# Fitting a minibinder to a winged helix-turn-helix regulator

The surface covered by this 68-residue minibinder combines helices, strands and loops of a bacterial winged helix-turn-helix transcriptional regulator. Exposed hydrophobic side chains lie among polar groups and arginines. All structures and binding effects described here are computational predictions, not measurements.

Target sequence: MKNAIEFNPYSKACPSREVLGEVGNLWSVLIIVSLSDGPLRFGQLQSRIEGISNRMLTQTLRNLERDGLILRTQLPEVPPRVEYSLTDLGTHMLKPLSQVEKWVLQYMPQIMENREKYDAIVAE

Starting binder: SLPMTLEETIDAFLSFYSLYFLAFGRDIDDADEQAALAAFEEKYLAGWSPEDREEALRALREYLEAHR

Structure prediction before any mutation:
């Protein structure tokens, strides 16, 4: 048996592909960034992330927890109270995600101008 | 002695919702969400007055519908 496994996201079967997909997933990005200032509950995440359904939030949180990017903490309350926070690994992912977000916000005016030019050509 | 506010009840239900579906192996549908609501009511609202229970359930149903 070899001592190391080599990951290649250009290979269809490689599991690193799923993790790379999380970087491009709107809901995963917004959840990770939302948790940067501390733990949040399910309802707080939903309120911050306009348009996410309960089902999509549940599925996305499961995927992030499965990858070890977030921690789910059940507090000792009745009824139960559950909070989500970044793990150490999730905090390391925050930096590249925040850089992508910054790029988007910085260049949105140019992107909107390019869209207008394109839409005008296609409408001709 | 006093029941939770509606906002606190919704928050508690959503924590329960996340736990209820934690190991769910298929897509959540409307019937699954109604089952989660019924389980929450039985477990955590059973001691409430009928009036308070009905008000809470109405708010929770509206919340589920709004966030489909």
């Amino acid at each position: 048996m070899k001592n190391a496994i080599e990951f290649n996201p250009y290979s269809k079967a490689c599991p690193s592909r799923e993790v790379l997909g999380e970087v491009g997933n709107l809901w995963s990005v917004l959840i990770i960034v939302s948790l940067s200032d501390g733990p949040l509950r399910f309802g707080q995440l939903q309120s911050r992330i306009e348009g996410i359904s309960n089902r999509m939030l549940t599925q996305t949180l499961r995927n992030l927890e499965r990858d070890g990017l977030i921690l789910r903490t059940q507090l000792p309350e009745v009824p139960p109270r559950v909070e989500y926070s970044l793990t150490d690994l999730g905090t390391h992912m925050l930096k590249p995600l925040s850089q992508v977000e910054k790029w988007v916000l910085q260049y949105m005016p140019q992107i909107m101008e390019n869209r207008e030019k394109y839409d005008a050509i296609v409408a001709e | 002695s006093l029941p939770m506010t509606l906002e606190e009840t919704i928050d508690a239900f959503l924590s329960f919702y996340s736990l209820y579906f934690l190991a769910f192996g298929r897509d959540i549908d409307d019937a699954d969400e109604q089952a989660a609501l019924a389980a929450f009511e039985e477990k955590y609202l059973a001691g409430w007055s009928p009036e308070d229970r009905e008000e809470a359930l109405r708010a929770l149903r509206e919340y589920l519908e709004a966030h489909r």

In the starting model, the binder's first helix lies across target Phe42 and Val82. The following loop and second helix meet target Arg55, with that helix also reaching Pro79, while the third helix meets Gln46 and Asn54. Each variant is built from, and compared with, the current lead, the best design up to that point.

## Tyr63→Asn

The modelled interface improves with Tyr63→Asn, and this variant becomes the current lead. In the binder's third helix, tyrosine both packs against target Gln46 and hydrogen-bonds to it. Asparagine keeps only the hydrogen bond, suggesting that a compact amide serves this polar partner without needing a ring.

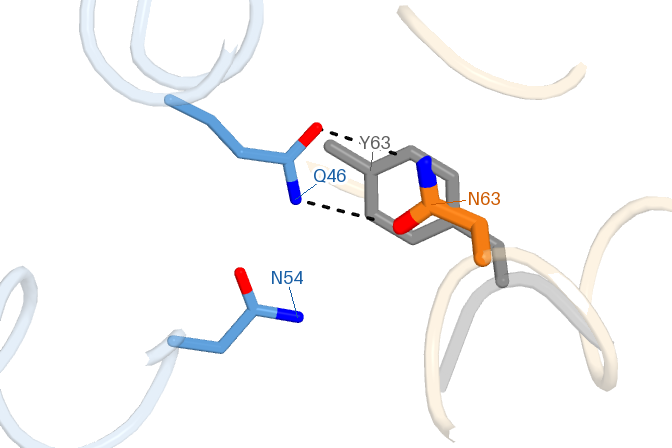
Tyr63→Asn beside target Gln46 and Asn54, with the old side chain in gray, the new one in orange and target residues in blue. The close-ups each come from a single predicted structure, whose polar contacts are dashed; some don't hold up in repeat predictions, and the text doesn't count them.

## Leu14→Ile/Leu22→Asp/Phe40→Leu

Leu14→Ile/Leu22→Asp/Phe40→Leu is predicted to be severely damaging, and no reliable bound arrangement emerges. In the lead, binder Leu14 rests on target Phe42 and Gly43, Leu22 lies against Arg72, and Phe40 grazes Pro79. Altered branching, added charge or the lost ring could each be responsible.

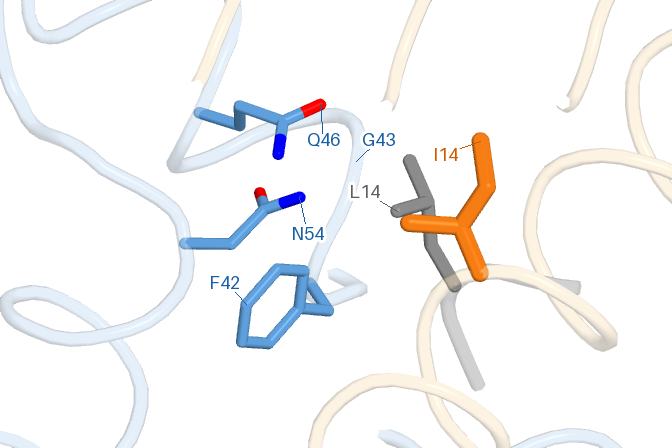
Leu14→Ile with target Phe42, Gly43, Gln46 and Asn54.

## Ser15→Val/Tyr17→Glu/Tyr44→Leu

A large predicted loss follows Ser15→Val/Tyr17→Glu/Tyr44→Leu, which has no dependable placement on the target. The mutations remove the serine hydroxyl that bonds to target Val82's backbone, the Tyr17 ring against target Phe42 and Asn54, and the Tyr44 ring covering target Val78, Pro79 and Pro80. Their effects cannot be separated.

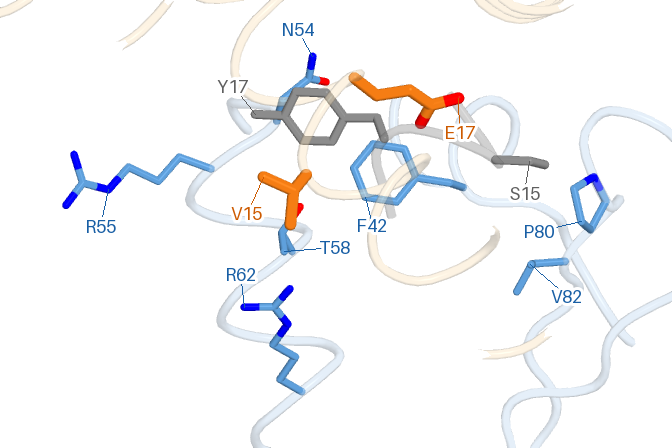
Tyr17→Glu and Ser15→Val near target Phe42, Asn54, Pro80 and Val82.

## Phe21→Tyr

With Phe21→Tyr, the modelled interface deteriorates sharply. The first-helix phenylalanine only brushes target Thr58 and Arg62, whereas tyrosine packs against both. However, binder Phe24 loses its backbone hydrogen bond to target Arg62, and binder Ile28 stops packing on target Arg55 and Thr58. The extra hydroxyl may push the neighbouring loop out of place.

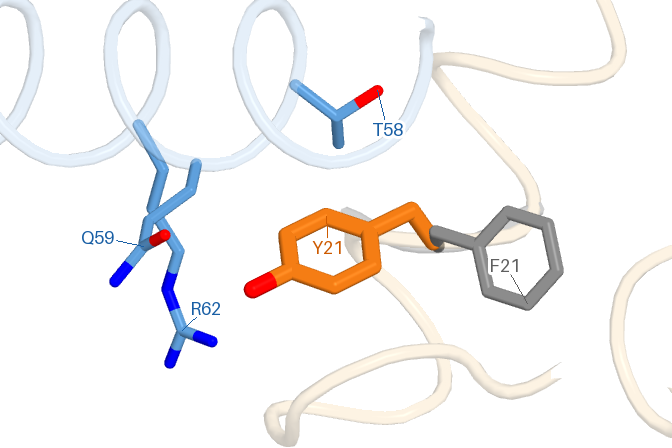
Phe21→Tyr with target Thr58, Gln59 and Arg62.

## Leu14→Ser/Phe21→Lys/Leu64→Ile

Leu14→Ser/Phe21→Lys/Leu64→Ile ranks far lower and cannot be placed with confidence. Serine removes hydrophobic bulk beside target Phe42, lysine introduces positive charge where the lead approaches target Arg62, and isoleucine reshapes a third-helix position that skims target Asn54. Any of these might contribute.

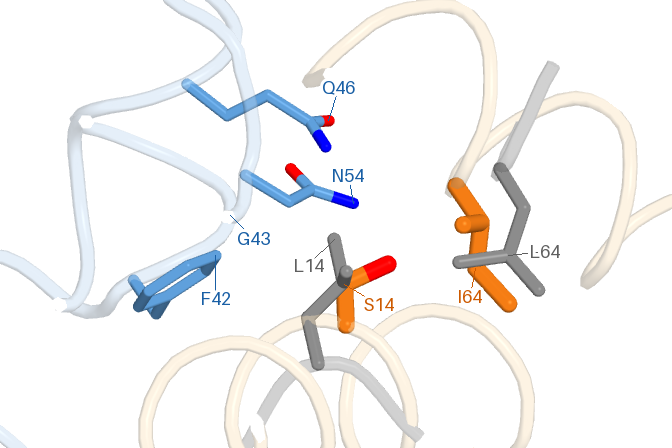
Leu14→Ser and Leu64→Ile, superimposed on the earlier design's pose, near target Phe42, Gly43, Gln46 and Asn54.

## Tyr17→Ser

Tyr17→Ser comes out far behind in the prediction. Tyrosine spans target Phe42 and Asn54, but serine makes no persistent contact, and binder Ser18 also loses its packing on target Phe42. A hydroxyl on so short a side chain apparently cannot replace the ring's broad surface.

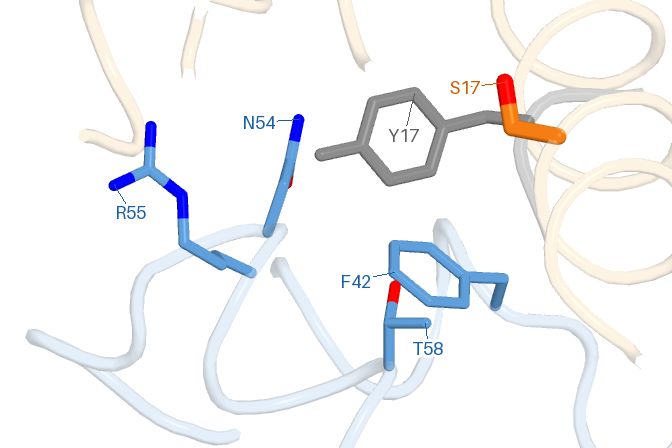
Tyr17→Ser with target Phe42, Asn54, Arg55 and Thr58.

## Tyr17→Lys

The prediction for Tyr17→Lys is a heavy loss, with no trustworthy bound model. Lysine has the reach that serine lacks, but its flexible, charged chain is probably a poor substitute for a flat ring against target Phe42.

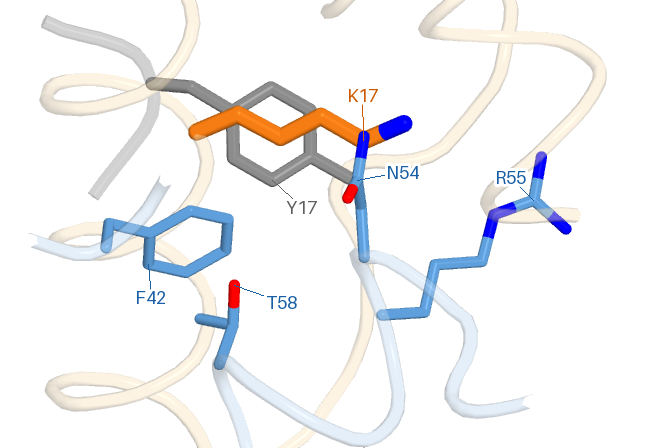
Tyr17→Lys, laid onto the earlier design's pose, with target Phe42, Asn54, Arg55 and Thr58.

## Leu14→Tyr

Leu14→Tyr is predicted to be tolerated, leaving the current lead in place. Tyrosine retains packing on target Phe42 and trades Gly43 for packing and hydrogen bonds with Gln46 and Asn54. Meanwhile, binder Asn63 loses its bond to target Gln46, and binder Ser18 and Glu33 lose packing on target Phe42 and Arg55, respectively. The gains and losses seem to cancel.

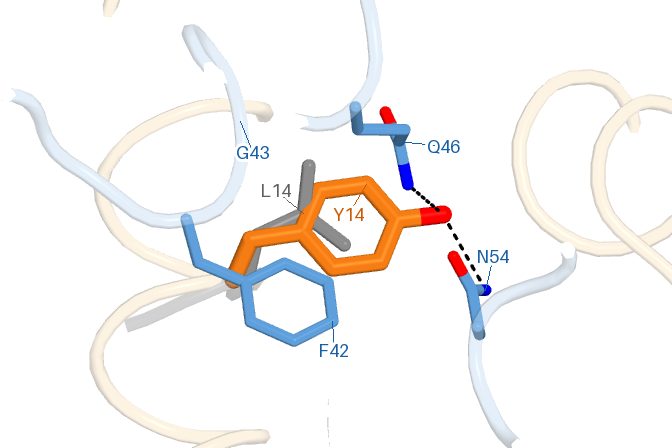
Leu14→Tyr among target Phe42, Gly43, Gln46 and Asn54.

## Leu22→Ala

Leu22→Ala yields a predicted gain and is carried forward. Leucine at this end of the first helix packs on target Arg72, while alanine only grazes Arg72 and Arg62. A small, helix-favouring residue may sit more easily at this charged edge, though the contacts alone do not explain the benefit.

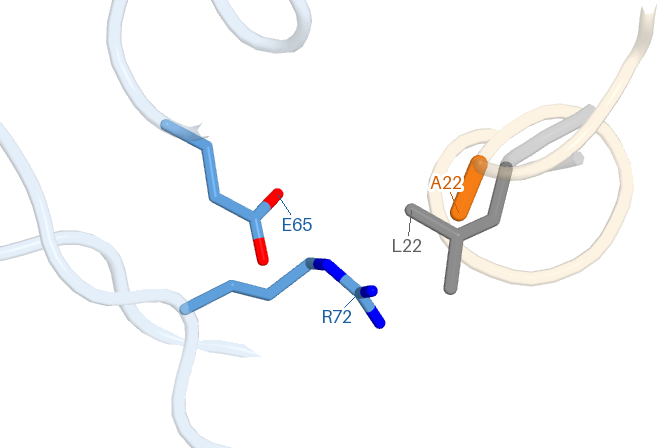
Leu22→Ala near target Glu65 and Arg72.

## Leu14→Ala/Glu33→Tyr/Asn63→Phe

The modelled interface deteriorates greatly with Leu14→Ala/Glu33→Tyr/Asn63→Phe. Binder Tyr33 packs on target Asn54 and Arg55 and hydrogen-bonds to their backbones and to Thr58, but gives up glutamate's salt bridge to Arg55. Binder Ala14 keeps target Phe42 but loses Gly43, and binder Phe63 touches target Gln46 without a hydrogen bond. The new contacts evidently fail to offset the combined losses.

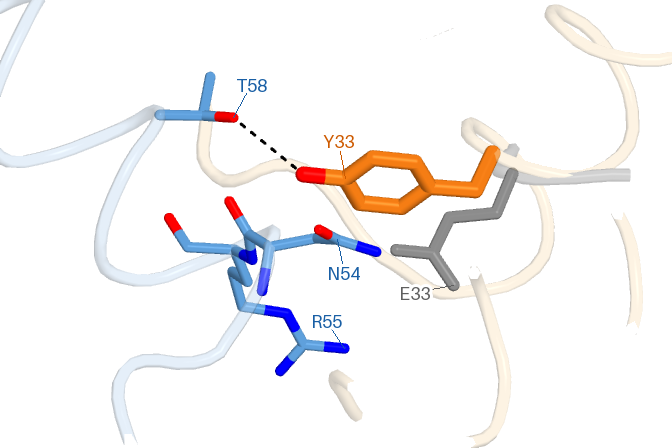
Glu33→Tyr with target Asn54, Arg55 and Thr58.

## Met4→Gln/Leu14→Phe/Asn63→Glu

Met4→Gln/Leu14→Phe/Asn63→Glu falls well behind in the prediction. Near the binder's N-terminus, glutamine abandons methionine's packing on target Pro79. Binder Phe14 meets target Phe42 and Asn54, while binder Glu63 lacks the bond to target Gln46. Since tyrosine is tolerated at position 14, aromatic bulk there is unlikely to be the whole explanation.

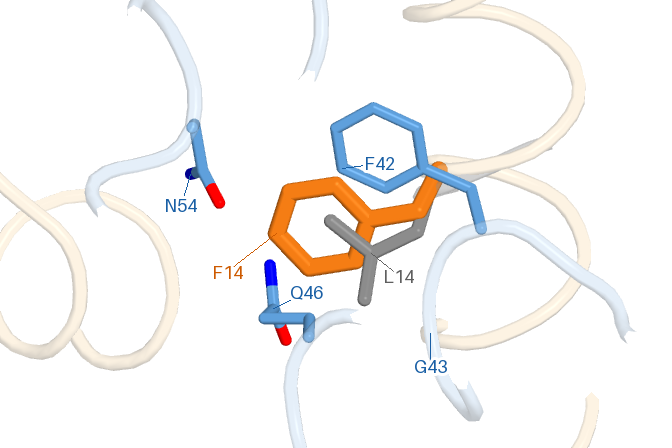
Leu14→Phe with target Phe42, Gly43, Gln46 and Asn54.

## Tyr17→Arg

Tyr17→Arg ranks much lower, and its position on the target is unresolved. Arginine offers a planar group, but carries positive charge toward an arginine-rich surface. Together with the serine and lysine results, this suggests a need for a large, neutral ring against target Phe42 and Asn54.

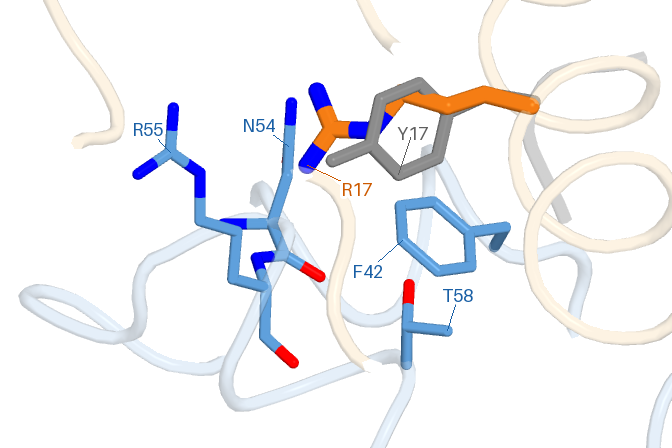
Tyr17→Arg, superimposed on the earlier design's pose, with target Phe42, Asn54, Arg55 and Thr58.

## Ser15→Phe

Ser15→Phe is predicted to be strongly damaging. The ring packs on target Gln74, Pro80 and Val82, but cannot make serine's hydrogen bond to the Val82 backbone. Binder Leu14, Tyr17 and Leu19 also lose packing on target Gly43, Phe42 and Gln74, respectively, as though the added bulk shifts the first helix.

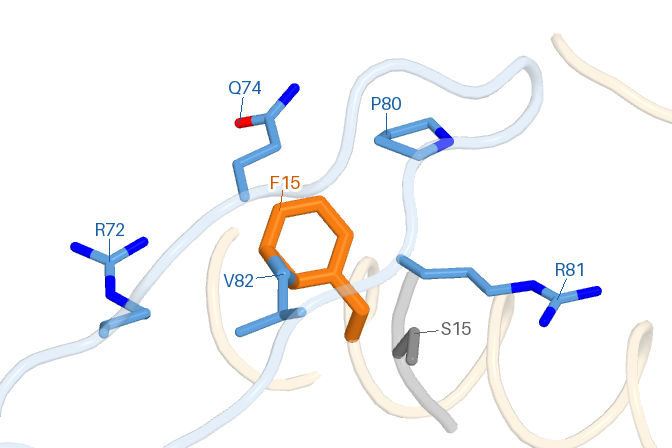
Ser15→Phe with target Gln74, Pro80, Arg81 and Val82.

## Ala22→Asp/Asp29→Glu/Leu64→His

Ala22→Asp/Asp29→Glu/Leu64→His brings a predicted loss. Binder Asp22 gains a salt bridge to target Arg72 and a backbone hydrogen bond to Arg62, but sits near the like-charged target Glu65. Binder His64 bonds to target Asn54, while position 29 still only skims target Arg55. Binder Asn63 loses its bond to target Gln46, and some packing elsewhere disappears. Repulsion may contribute, but no mutation is isolated.

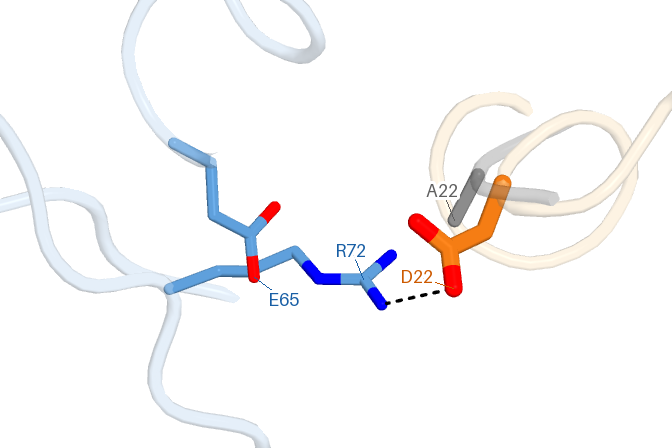
Ala22→Asp with target Glu65 and Arg72.

## Ser15→Asp/Ser18→Thr/Ala23→Ser

Ser15→Asp/Ser18→Thr/Ala23→Ser comes out ahead in the prediction and becomes the current lead. Binder Asp15 preserves the hydrogen bond to target Val82's backbone and forms a salt bridge to target Arg41, which binder Asp11 relinquishes. Binder Thr18, with its extra methyl, extends packing from target Phe42 to Val82 and Tyr84, and hydrogen-bonds to Tyr84. Loop position 23 makes no lasting contact before or after. Both helix mutations look chemically well matched, although the credit belongs to the set.

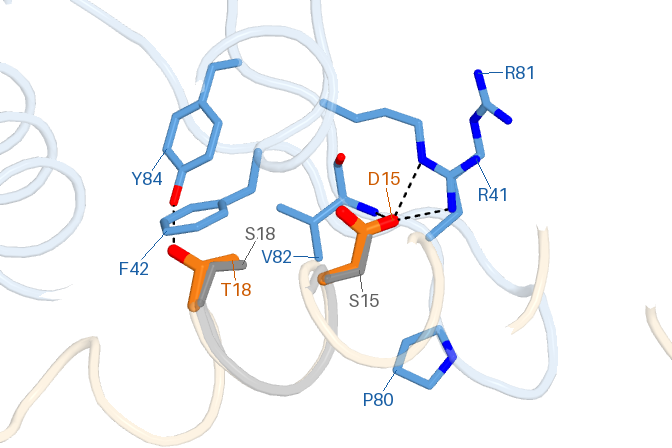
Ser15→Asp and Ser18→Thr with target Arg41, Phe42, Val82 and Tyr84.

## Phe24→Met

Phe24→Met ranks about level with the current lead, which is retained. This loop residue hydrogen-bonds to target Arg62 through its backbone, so methionine can do the same, plausibly explaining the tolerance. An added backbone bond from binder Phe21 to that arginine brings no clear benefit.

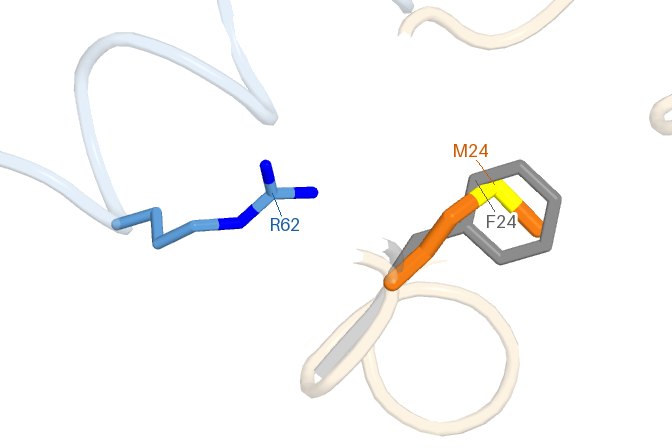
Phe24→Met beside target Arg62.

## Glu33→Met

The modelled interface deteriorates with Glu33→Met. The second-helix glutamate forms a salt bridge with target Arg55, whereas neutral methionine finds no stable partner. Binder Thr18 also loses its hydrogen bond to target Tyr84 and its packing on Val82. This single mutation suggests that negative charge at position 33 helps seat the binder.

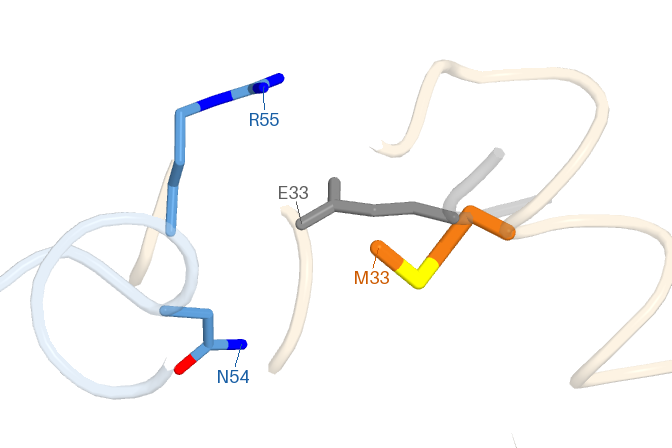
Glu33→Met with target Asn54 and Arg55.

## Leu14→Asn/Asp30→Glu/Glu33→Ser

Leu14→Asn/Asp30→Glu/Glu33→Ser ranks lower. Binder Asn14 packs on target Phe42 and Gly43, but positions 30 and 33 both lose their salt bridges to target Arg55, even though Glu30 remains acidic. Placement may therefore matter as well as charge. Binder Tyr17 also loses target Phe42, and binder Asn63 its bond to target Gln46, so the cause remains uncertain.

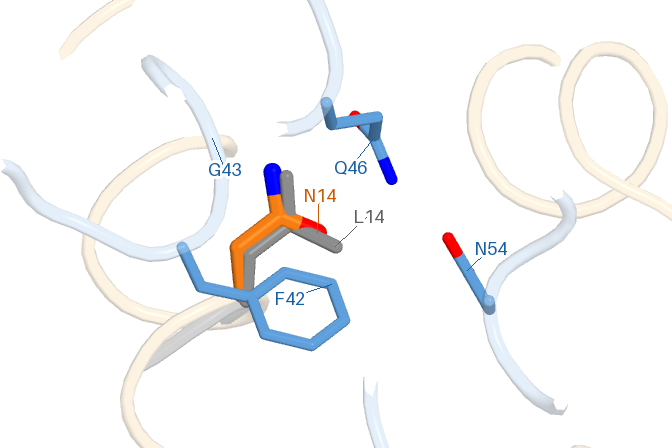
Leu14→Asn with target Phe42, Gly43, Gln46 and Asn54.

## Gly25→Glu

Gly25→Glu is predicted to be neutral and is not carried forward. Neither residue at this loop position holds a contact with the target. Adding an acid without a steady partner appears to achieve little, even against a basic surface.

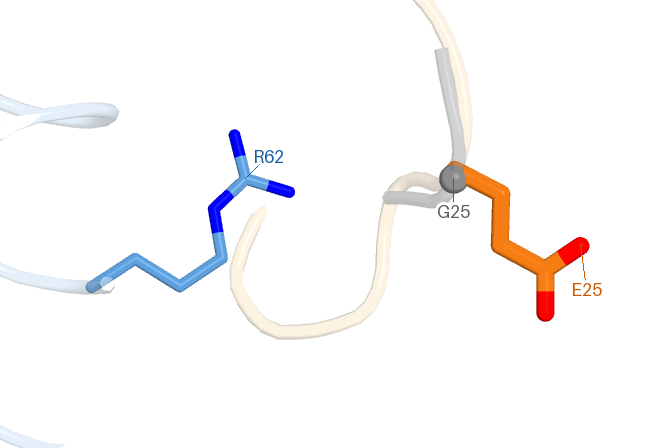
Gly25→Glu near target Arg62.

## What the target favours

The best design carries Ser15→Asp/Ser18→Thr/Leu22→Ala/Ala23→Ser/Tyr63→Asn. It ranks far higher than the starting binder, and its interface is predicted with confidence.

Final binder: SLPMTLEETIDAFLDFYTLYFASFGRDIDDADEQAALAAFEEKYLAGWSPEDREEALRALRENLEAHR

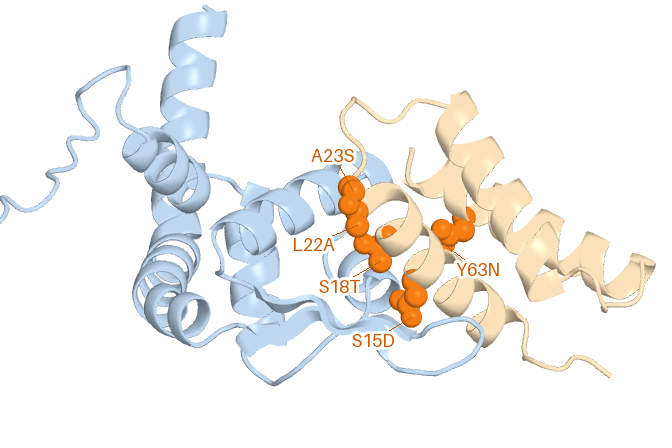
The whole final complex, with the target in pale blue, the binder in pale orange and side chains that differ from the start as orange spheres.

The predictions favour a first helix with tyrosine at 17 against target Phe42 and Asn54, and small hydrogen-bonding residues at 15 and 18. Binder Asp15 engages target Arg41 and the Val82 backbone, while binder Thr18 fits against target Phe42, Val82 and Tyr84. Position 14 accepts leucine or tyrosine, and position 22 does better with alanine than leucine.

Elsewhere, the models favour acids facing target Arg55, at binder position 33 and probably 30, and a compact amide at 63 for target Gln46. Binder Met4, Ala12, Leu19, Phe40 and Tyr44 cover the target's Val78–Pro80 loop, and binder His67 bonds to target Gln46 and Asn54, although none is tested alone.

The predictions argue against small or charged replacements at 17, a bulky ring at 15, an added hydroxyl at 21 and loss of the charge at 33. They also caution against new contacts that come at the expense of the binder loop's hold on target Arg55, Thr58 and Arg62.